# Side-chain substitutions in a minibinder for a STY0301 family protein

The target was a STY0301 family protein from *Phreatobacter* sp.

Target sequence: MTRRGALAFATLAAIALSGESAAAQQTVTCPLRMTTTAARVADPAAVAGFDRLIGHEGDSQSWLNGVAVYAGTVTAEGLIAGTPRGRRQLDWTLDGQREVFVACLYEGGIVLSRGVGKARSCSAAFIRSTEPGAAHWGLQSGQFNCR

Starting binder sequence: NAIRRAIRAFLAYERPFLEYIEAIANGEVPDDDDDDDDEEDIAEAVEIVTRNLRAVRREFLRLLRQALQQQ

Structure prediction before any mutation:
């Protein structure tokens, strides 16, 4: 078994330079709705990839109402102001030095949050729902992109 | 003192959202790469921002109450 010569090495160096532009973007999609009982997820697989569920007692289907970003911890002090951009997007500028958490906010006070590393920026896009029974104007999916 | 800082930070959080909504009310069109001057798309943009602000406000208040109970 033999390796490539010097030309193969030069090709690898070029690939390494190209790879830098693809680094570290994380995408998190908020479920449009979920069914909960006593502040628990009925199907844990539906929310795989999230770190925490925060909710109140009670049965309900909970629909997505909004999104938020926190730096450091998911606390009142950690809340980072987002800036509306265009008609369906929010942007966050971050310091790159603290752990960033994205959060999906639901009816009934239920929150899904997830750490996304020490991101320098996040954006969230609102994507119009096509689900039957979703209110035409009131229910939209949220998708974060953080880097 | 930490509570006062948190409240001030939240008020600063609300400002861009409220400025966005006021701009729409004054006939200004959001900066977007689509040709979206129709009334329906503008109404949807306001609804998205307004709903998000309400959800964040509710969660902020919940977190603040939680912090006060743990003192």
């Amino acid at each position: 078994m033999t390796r490539r010569g010097a030309l193969a090495f030069a090709t690898l160096a070029a690939i390494a330079l190209s790879g830098e532009s693809a680094a570290a973007q994380q995408t998190v999609t908020c479920p449009l709705r979920m069914t909960t009982t006593a502040a628990r997820v009925a199907d844990p697989a539906a929310v795989a990839g999230f770190d925490r569920l925060i909710g109140h007692e009670g049965d309900s289907q909970s629909w997505l109402n909004g999104v938020a970003v926190y730096a450091g911890t998911v606390t009142a002090e950690g809340l980072i102001a987002g800036t509306p951009r265009g008609r369906r997007q929010l942007d966050w500028t971050l310091d790159g030095q603290r752990e960033v958490f994205v959060a999906c906010l639901y009816e009934g006070g239920i929150v899904l949050s997830r750490g996304v590393g020490k991101a320098r920026s996040c954006s969230a896009a609102f994507i119009r729902s096509t689900e039957p029974g979703a209110a035409h104007w009131g229910l939209q999916s949220g998708q974060f992109n953080c880097r | 003192n930490a509570i006062r800082r948190a409240i001030r930070a939240f008020l600063a959080y609300e400002r861009p959202f409220l400025e966005y909504i006021e701009a729409i009310a004054n006939g200004e069109v959001p900066d977007d790469d689509d040709d979206d001057d129709d009334e329906e798309d503008i109404a949807e943009a306001v609804e998205i921002v307004t709903r998000n602000l309400r959800a964040v406000r509710r969660e902020f208040l919940r977190l603040l109450r939680q912090a006060l109970q743990q003192q």

All structures and effects on binding described here came from computation, and none was measured experimentally.

## The two helices against the target's strands

The first mutant carried R51I in the binder's second helix, where the arginine had rested against target N65 and G138 and hydrogen-bonded to the G138 backbone. The mutation was expected to reduce affinity, and the starting design remained the current lead. Isoleucine met target N65 and W137 but could not form the hydrogen bond. That loss may have outweighed new contacts between the binder's loop and target R87 and R88.

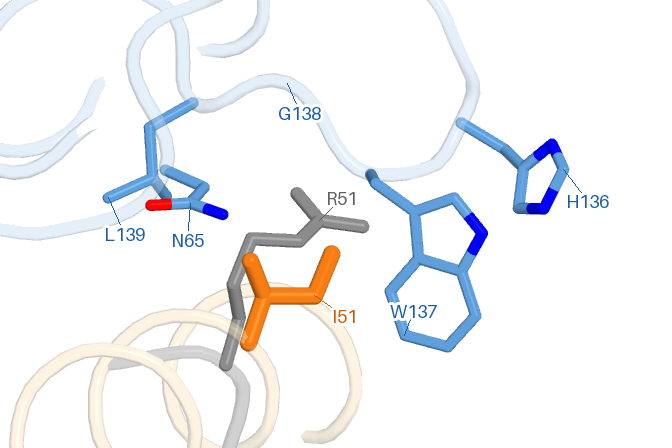
R51I beside target N65, H136, W137, G138 and L139, with the old side chain in gray, the new one in orange and target residues in blue. The close-ups each come from a single predicted structure, whose polar contacts are dashed; a bond that most other predictions lack is treated as absent in the text.

In the first helix, Y13P replaced a tyrosine that lay against target L79, I80 and A81. Predicted binding was essentially unchanged, and the mutation was not kept. Proline, which tends to strain helices, made no lasting contact with the target. Gains along the second helix, including binder N52 reaching target F126 and binder V56 reaching target A81, may have compensated.

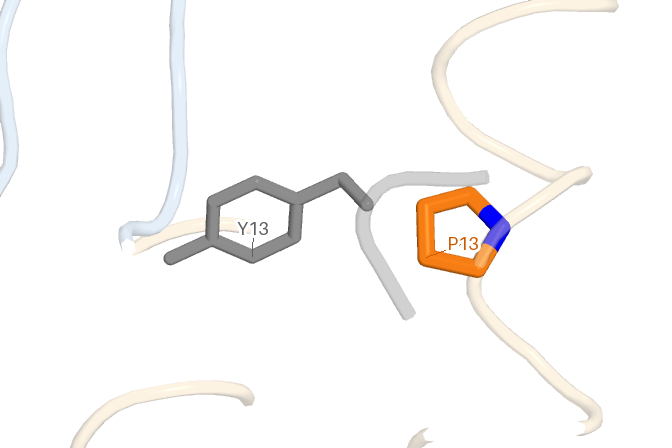
Y13P, with the old binder superimposed on the new pose and no target residue near enough to draw.

I48A shortened a second-helix side chain that had touched target F126 and Q140. The change was computed to be neutral, so the isoleucine stayed. Alanine still reached F126 and met target L139 in place of Q140, while binder D31 and D33 formed salt bridges with target R88. The bulk of isoleucine appeared dispensable, although these new loop interactions could have masked a cost.

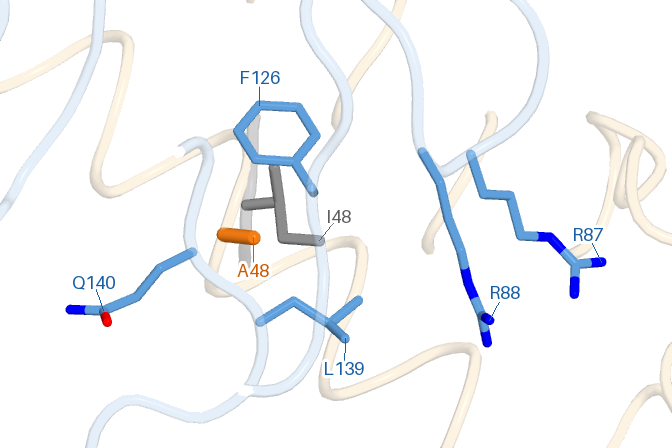
I48A among target R87, R88, F126, L139 and Q140.

Farther along that helix, E59Q removed the charge from a glutamate lying against target L105 and V111. This mutant was expected to be a stronger binder and became the current lead. Glutamine retained only the V111 contact, while binder P30 gained a backbone hydrogen bond, and binder D32 a salt bridge, with target R87. A neutral amide is easier to withdraw from water than a carboxylate, which plausibly suited this hydrophobic patch, though the loop may also have contributed.

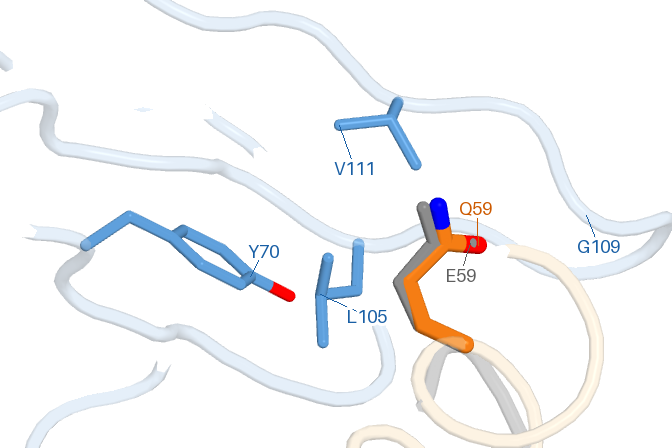
E59Q with target Y70, L105, G109 and V111.

## Charged and nonpolar patches of the interface

D37L placed leucine in the binder's acidic loop, at an aspartate that had formed a salt bridge with target R87. It was predicted to destabilize the complex substantially and was discarded. Leucine still touched R87 but could not pair with its charge, and binder P30 and D32 also lost contacts with that arginine. The aspartate had probably helped hold the surrounding loop against the target.

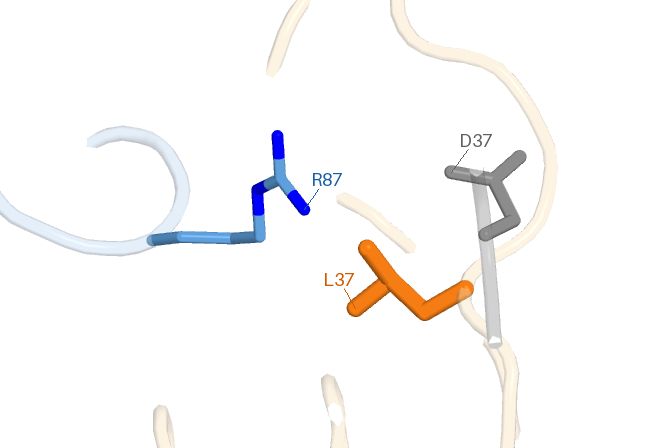
D37L next to target R87.

Binder V56, in the second helix, sat against target L79 and L105, and V56E substituted glutamate there. Predicted binding was greatly reduced, so valine was retained. The glutamate only grazed target V67, A68 and L105, and first-helix contacts with target A76 and E77 were lost. A charge forced between leucines without a partner was the likely cause, and its effect seemed to spread to the neighboring helix.

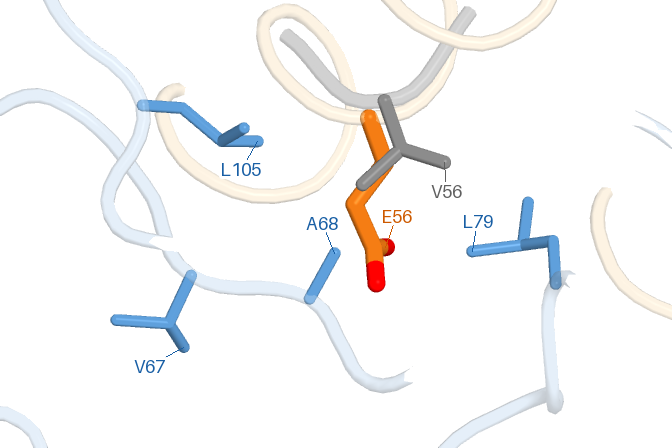
V56E among target V67, A68, L79 and L105.

F17M exchanged a first-helix aromatic ring, then in contact with target L90, for a flexible thioether. The mutation was computed to be favorable and joined E59Q in the current lead. Methionine itself had no persistent target contact, but binder A9 reached target E77, and binder V29 took over from P30 against target G86 and R87. Removing the rigid ring may have let the binder settle differently, though the local contacts did not explain the gain.

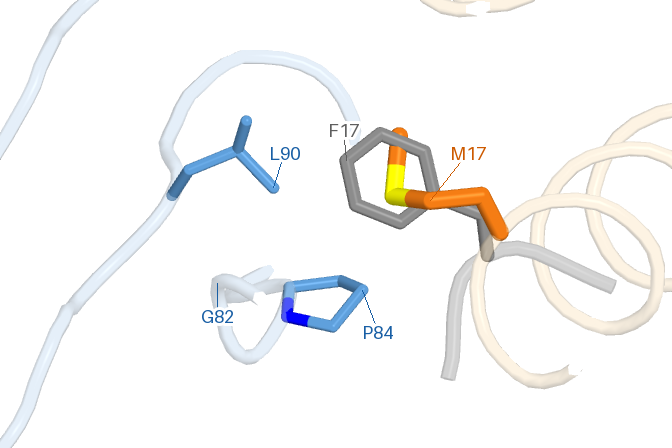
F17M with target G82, P84 and L90.

## The acidic loop and the first helix

In the binder's loop, D31A removed a carboxylate from a residue that lay along target R87 and formed a salt bridge with target R88. Affinity was expected to stay about the same, and the mutation was set aside. Alanine merely brushed R87, but binder D32 came against target G86 and hydrogen-bonded to the R87 backbone. The adjacent aspartate apparently made up for the loss, in contrast to what followed D37L.

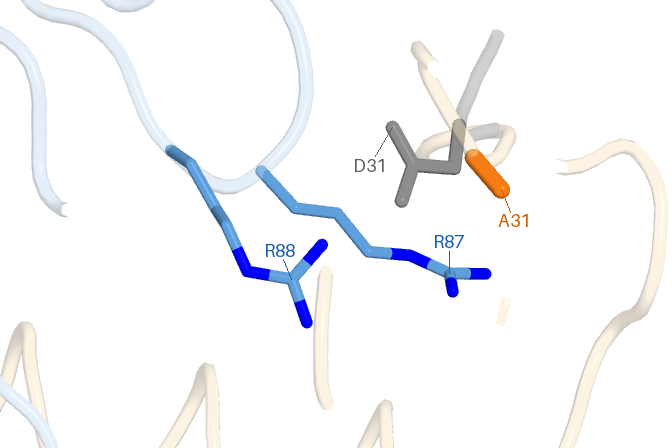
D31A beside target R87 and R88.

A23K introduced a positive charge at a first-helix position that had no regular contact with the target. Predicted binding hardly moved, leaving the current lead in place. The lysine found no partner either, although binder I24 now touched target R87. Position 23 probably faced solvent, where either side chain could be accommodated.

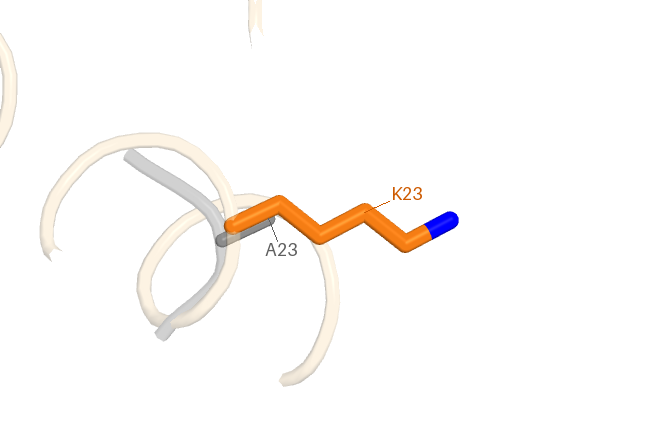
A23K, with no target residue within drawing range.

D35E lengthened an acidic loop residue that had not consistently engaged the target. It was computed to be neither favorable nor unfavorable and was not adopted. Glutamate likewise stayed clear of the target, and no other contacts changed, as might be expected when charge is conserved at an exposed site.

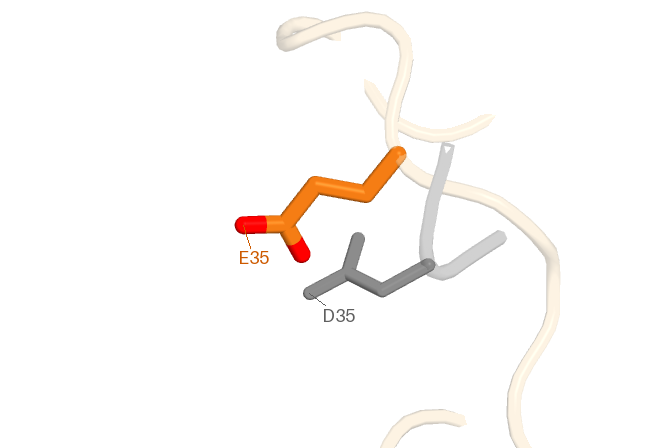
D35E, with the old binder overlaid on the new pose and no target residue close enough to show.

Near the binder's amino terminus, R5N replaced an arginine that lay against target E77 and formed a salt bridge with it. The mutant was expected to bind about as well as the current lead, which was retained. Asparagine still touched E77 without the charge pairing; elsewhere, binder I24 met target R87 and binder R51 lost a hydrogen bond to the target W137 backbone. The salt bridge may have been worth little because water competes well for exposed charges.

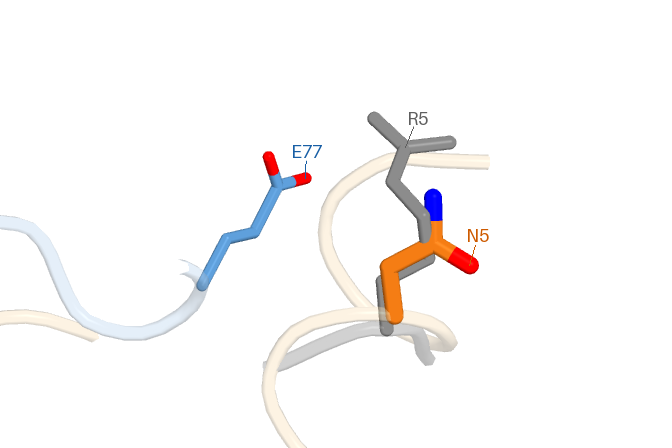
R5N next to target E77.

## The middle of the second helix

A55Y put a large aromatic side chain where binder alanine had contacted target N65 and L105. The predicted stability of the complex was about the same, and alanine was kept. Tyrosine preserved those contacts and extended to target Y106 and E107. Binder R51 gained a hydrogen bond to target N65, whereas binder N52 lost its backbone-to-backbone bond with that residue. The added surface may thus have been offset by a poorer main-chain fit.

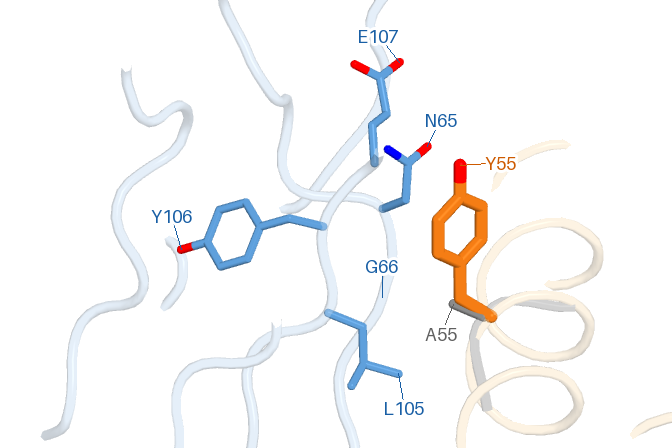
A55Y among target N65, G66, L105, Y106 and E107.

Binder V49 had made no sustained contact with the target, and V49L extended it by one carbon. The mutation was expected to enhance affinity and was carried forward with E59Q and F17M. Leucine reached target F126, and the first helix changed its footing: binder F10, Y13 and M17 gained contacts with target L79, G82 and P84, respectively, while binder R5 and A9 released target E77. Better hydrophobic packing, both at F126 and along the first helix, was the likely benefit.

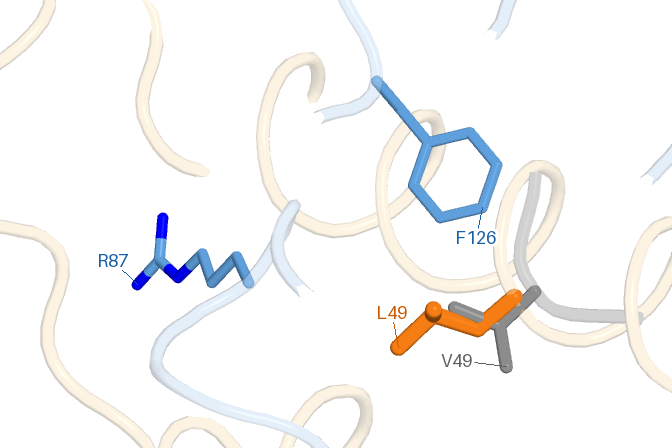
V49L with target R87 and F126.

## The margins of the interface

R58D reversed the charge of a second-helix residue that only skimmed target N65 and Y106. Predicted binding was unchanged, so the current lead stood. Aspartate made no stable target contact. Binder R62 went from hydrogen-bonding with the target G109 backbone to simply touching that residue, and binder R5 recovered its salt bridge with target E77. Position 58 seemed too peripheral for its charge to matter much.

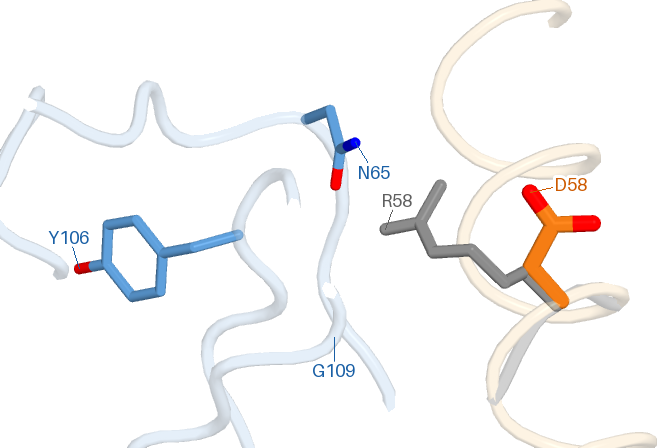
R58D near target N65, Y106 and G109.

In the first helix, Y20M replaced a tyrosine that rested on target P84 and G86 and hydrogen-bonded to the G86 backbone. This mutant was expected to be a weaker binder and was dropped. Methionine kept only the P84 contact, and binder R62 also lost its hydrogen bond to target G109. Tyrosine probably suited the site because it combined a ring to cover the proline with a hydroxyl to engage the backbone.

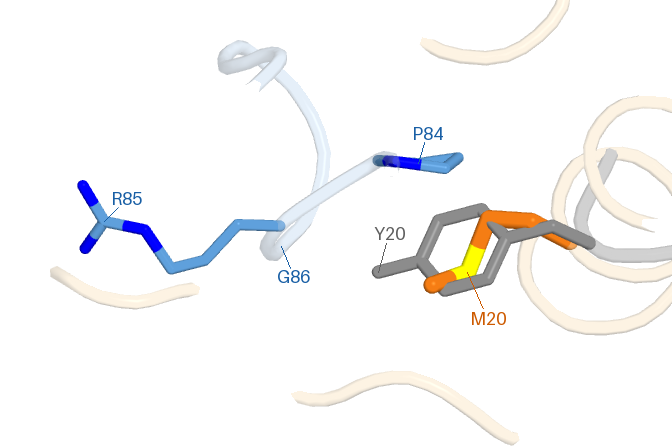
Y20M beside target P84, R85 and G86.

E47F substituted phenylalanine for a second-helix glutamate in glancing contact with target W137. The computed effect was negligible, and the mutation was not retained. The ring settled against target W137 and G138, and binder E44 gained contacts with both, including a hydrogen bond to the G138 backbone. These contacts did not explain the absence of a predicted gain.

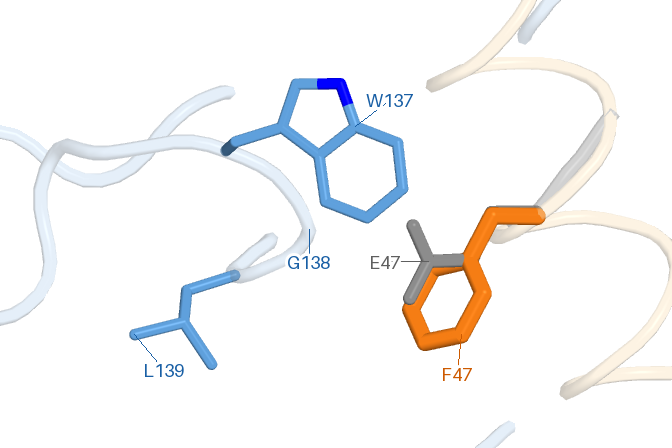
E47F with target W137, G138 and L139.

I48V trimmed a methyl group from binder I48, which in the current lead leaned on target F126. No appreciable change in affinity was expected, and isoleucine again stayed. Valine maintained the F126 contact and also touched target Q140. Together with I48A, this suggested that aliphatic side chains of several sizes served similarly here.

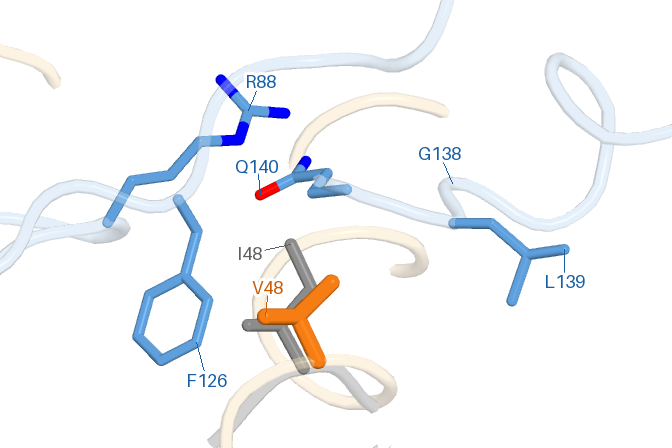
I48V among target R88, F126, G138, L139 and Q140.

At the start of the first helix, A2L enlarged an alanine that touched target E77. It was predicted neither to stabilize nor to destabilize the complex and was left out. Leucine contacted the same glutamate and nothing else, so the extra hydrophobic bulk presumably found no nonpolar surface to cover.

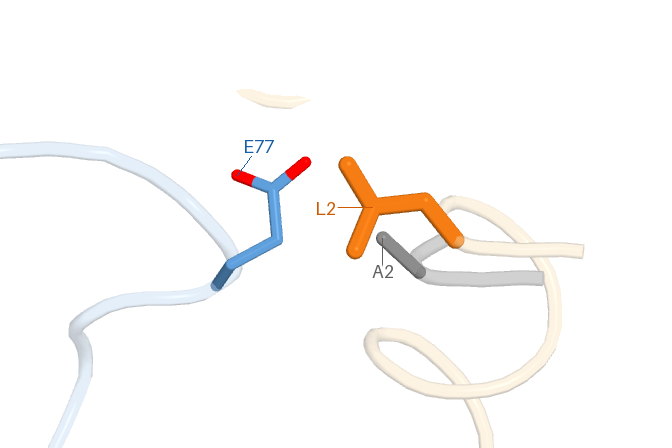
A2L next to target E77.

## The interface as a whole

The best design combined F17M, V49L and E59Q. It was expected to be a much stronger binder than the starting design, and its interface was modelled with confidence.

Final binder sequence: NAIRRAIRAFLAYERPMLEYIEAIANGEVPDDDDDDDDEEDIAEAVEILTRNLRAVRRQFLRLLRQALQQQ

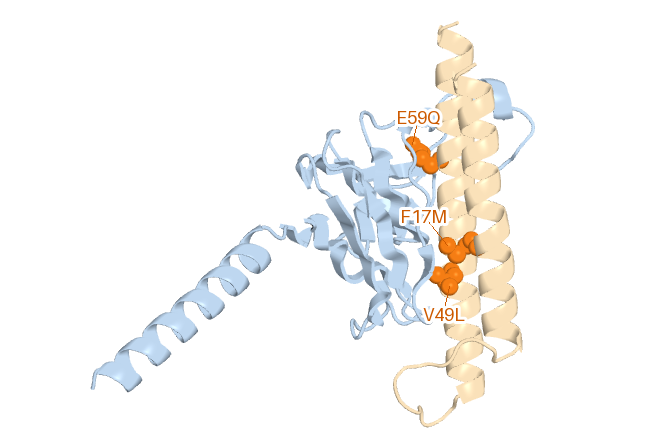
The whole final complex, with the target in pale blue, the binder in pale orange and the side chains that differ from the start as orange spheres.

The predictions favored a binder that presented uncharged side chains to the hydrophobic surface formed by target L79, L105, V111 and F126. On the second helix, this meant a nonpolar residue such as valine at 56, a leucine long enough to reach F126 at 49, and glutamine over glutamate at 59. On the first, they favored flexible methionine over phenylalanine at 17. Binder N52 bonded to the target backbone, and binder F60, L63 and L64 gathered around target A76, but these positions were never varied.

At polar sites, the predictions favored hydrogen-bonding side chains, as in binder Y20 and R51, and acidic residues facing target R87 and R88. Binder D37 had paired with R87 when it was mutated, while binder D41 and E44 supplied the salt bridges in the final model. The changes to avoid were a negative charge at 56 and nonpolar replacements at 20, 37 or 51. Binder positions 5, 13, 23, 31, 35, 48 and 58 tolerated the substitutions tried, and added bulk at 2, 47 or 55 brought no predicted benefit, even where it touched more of the target.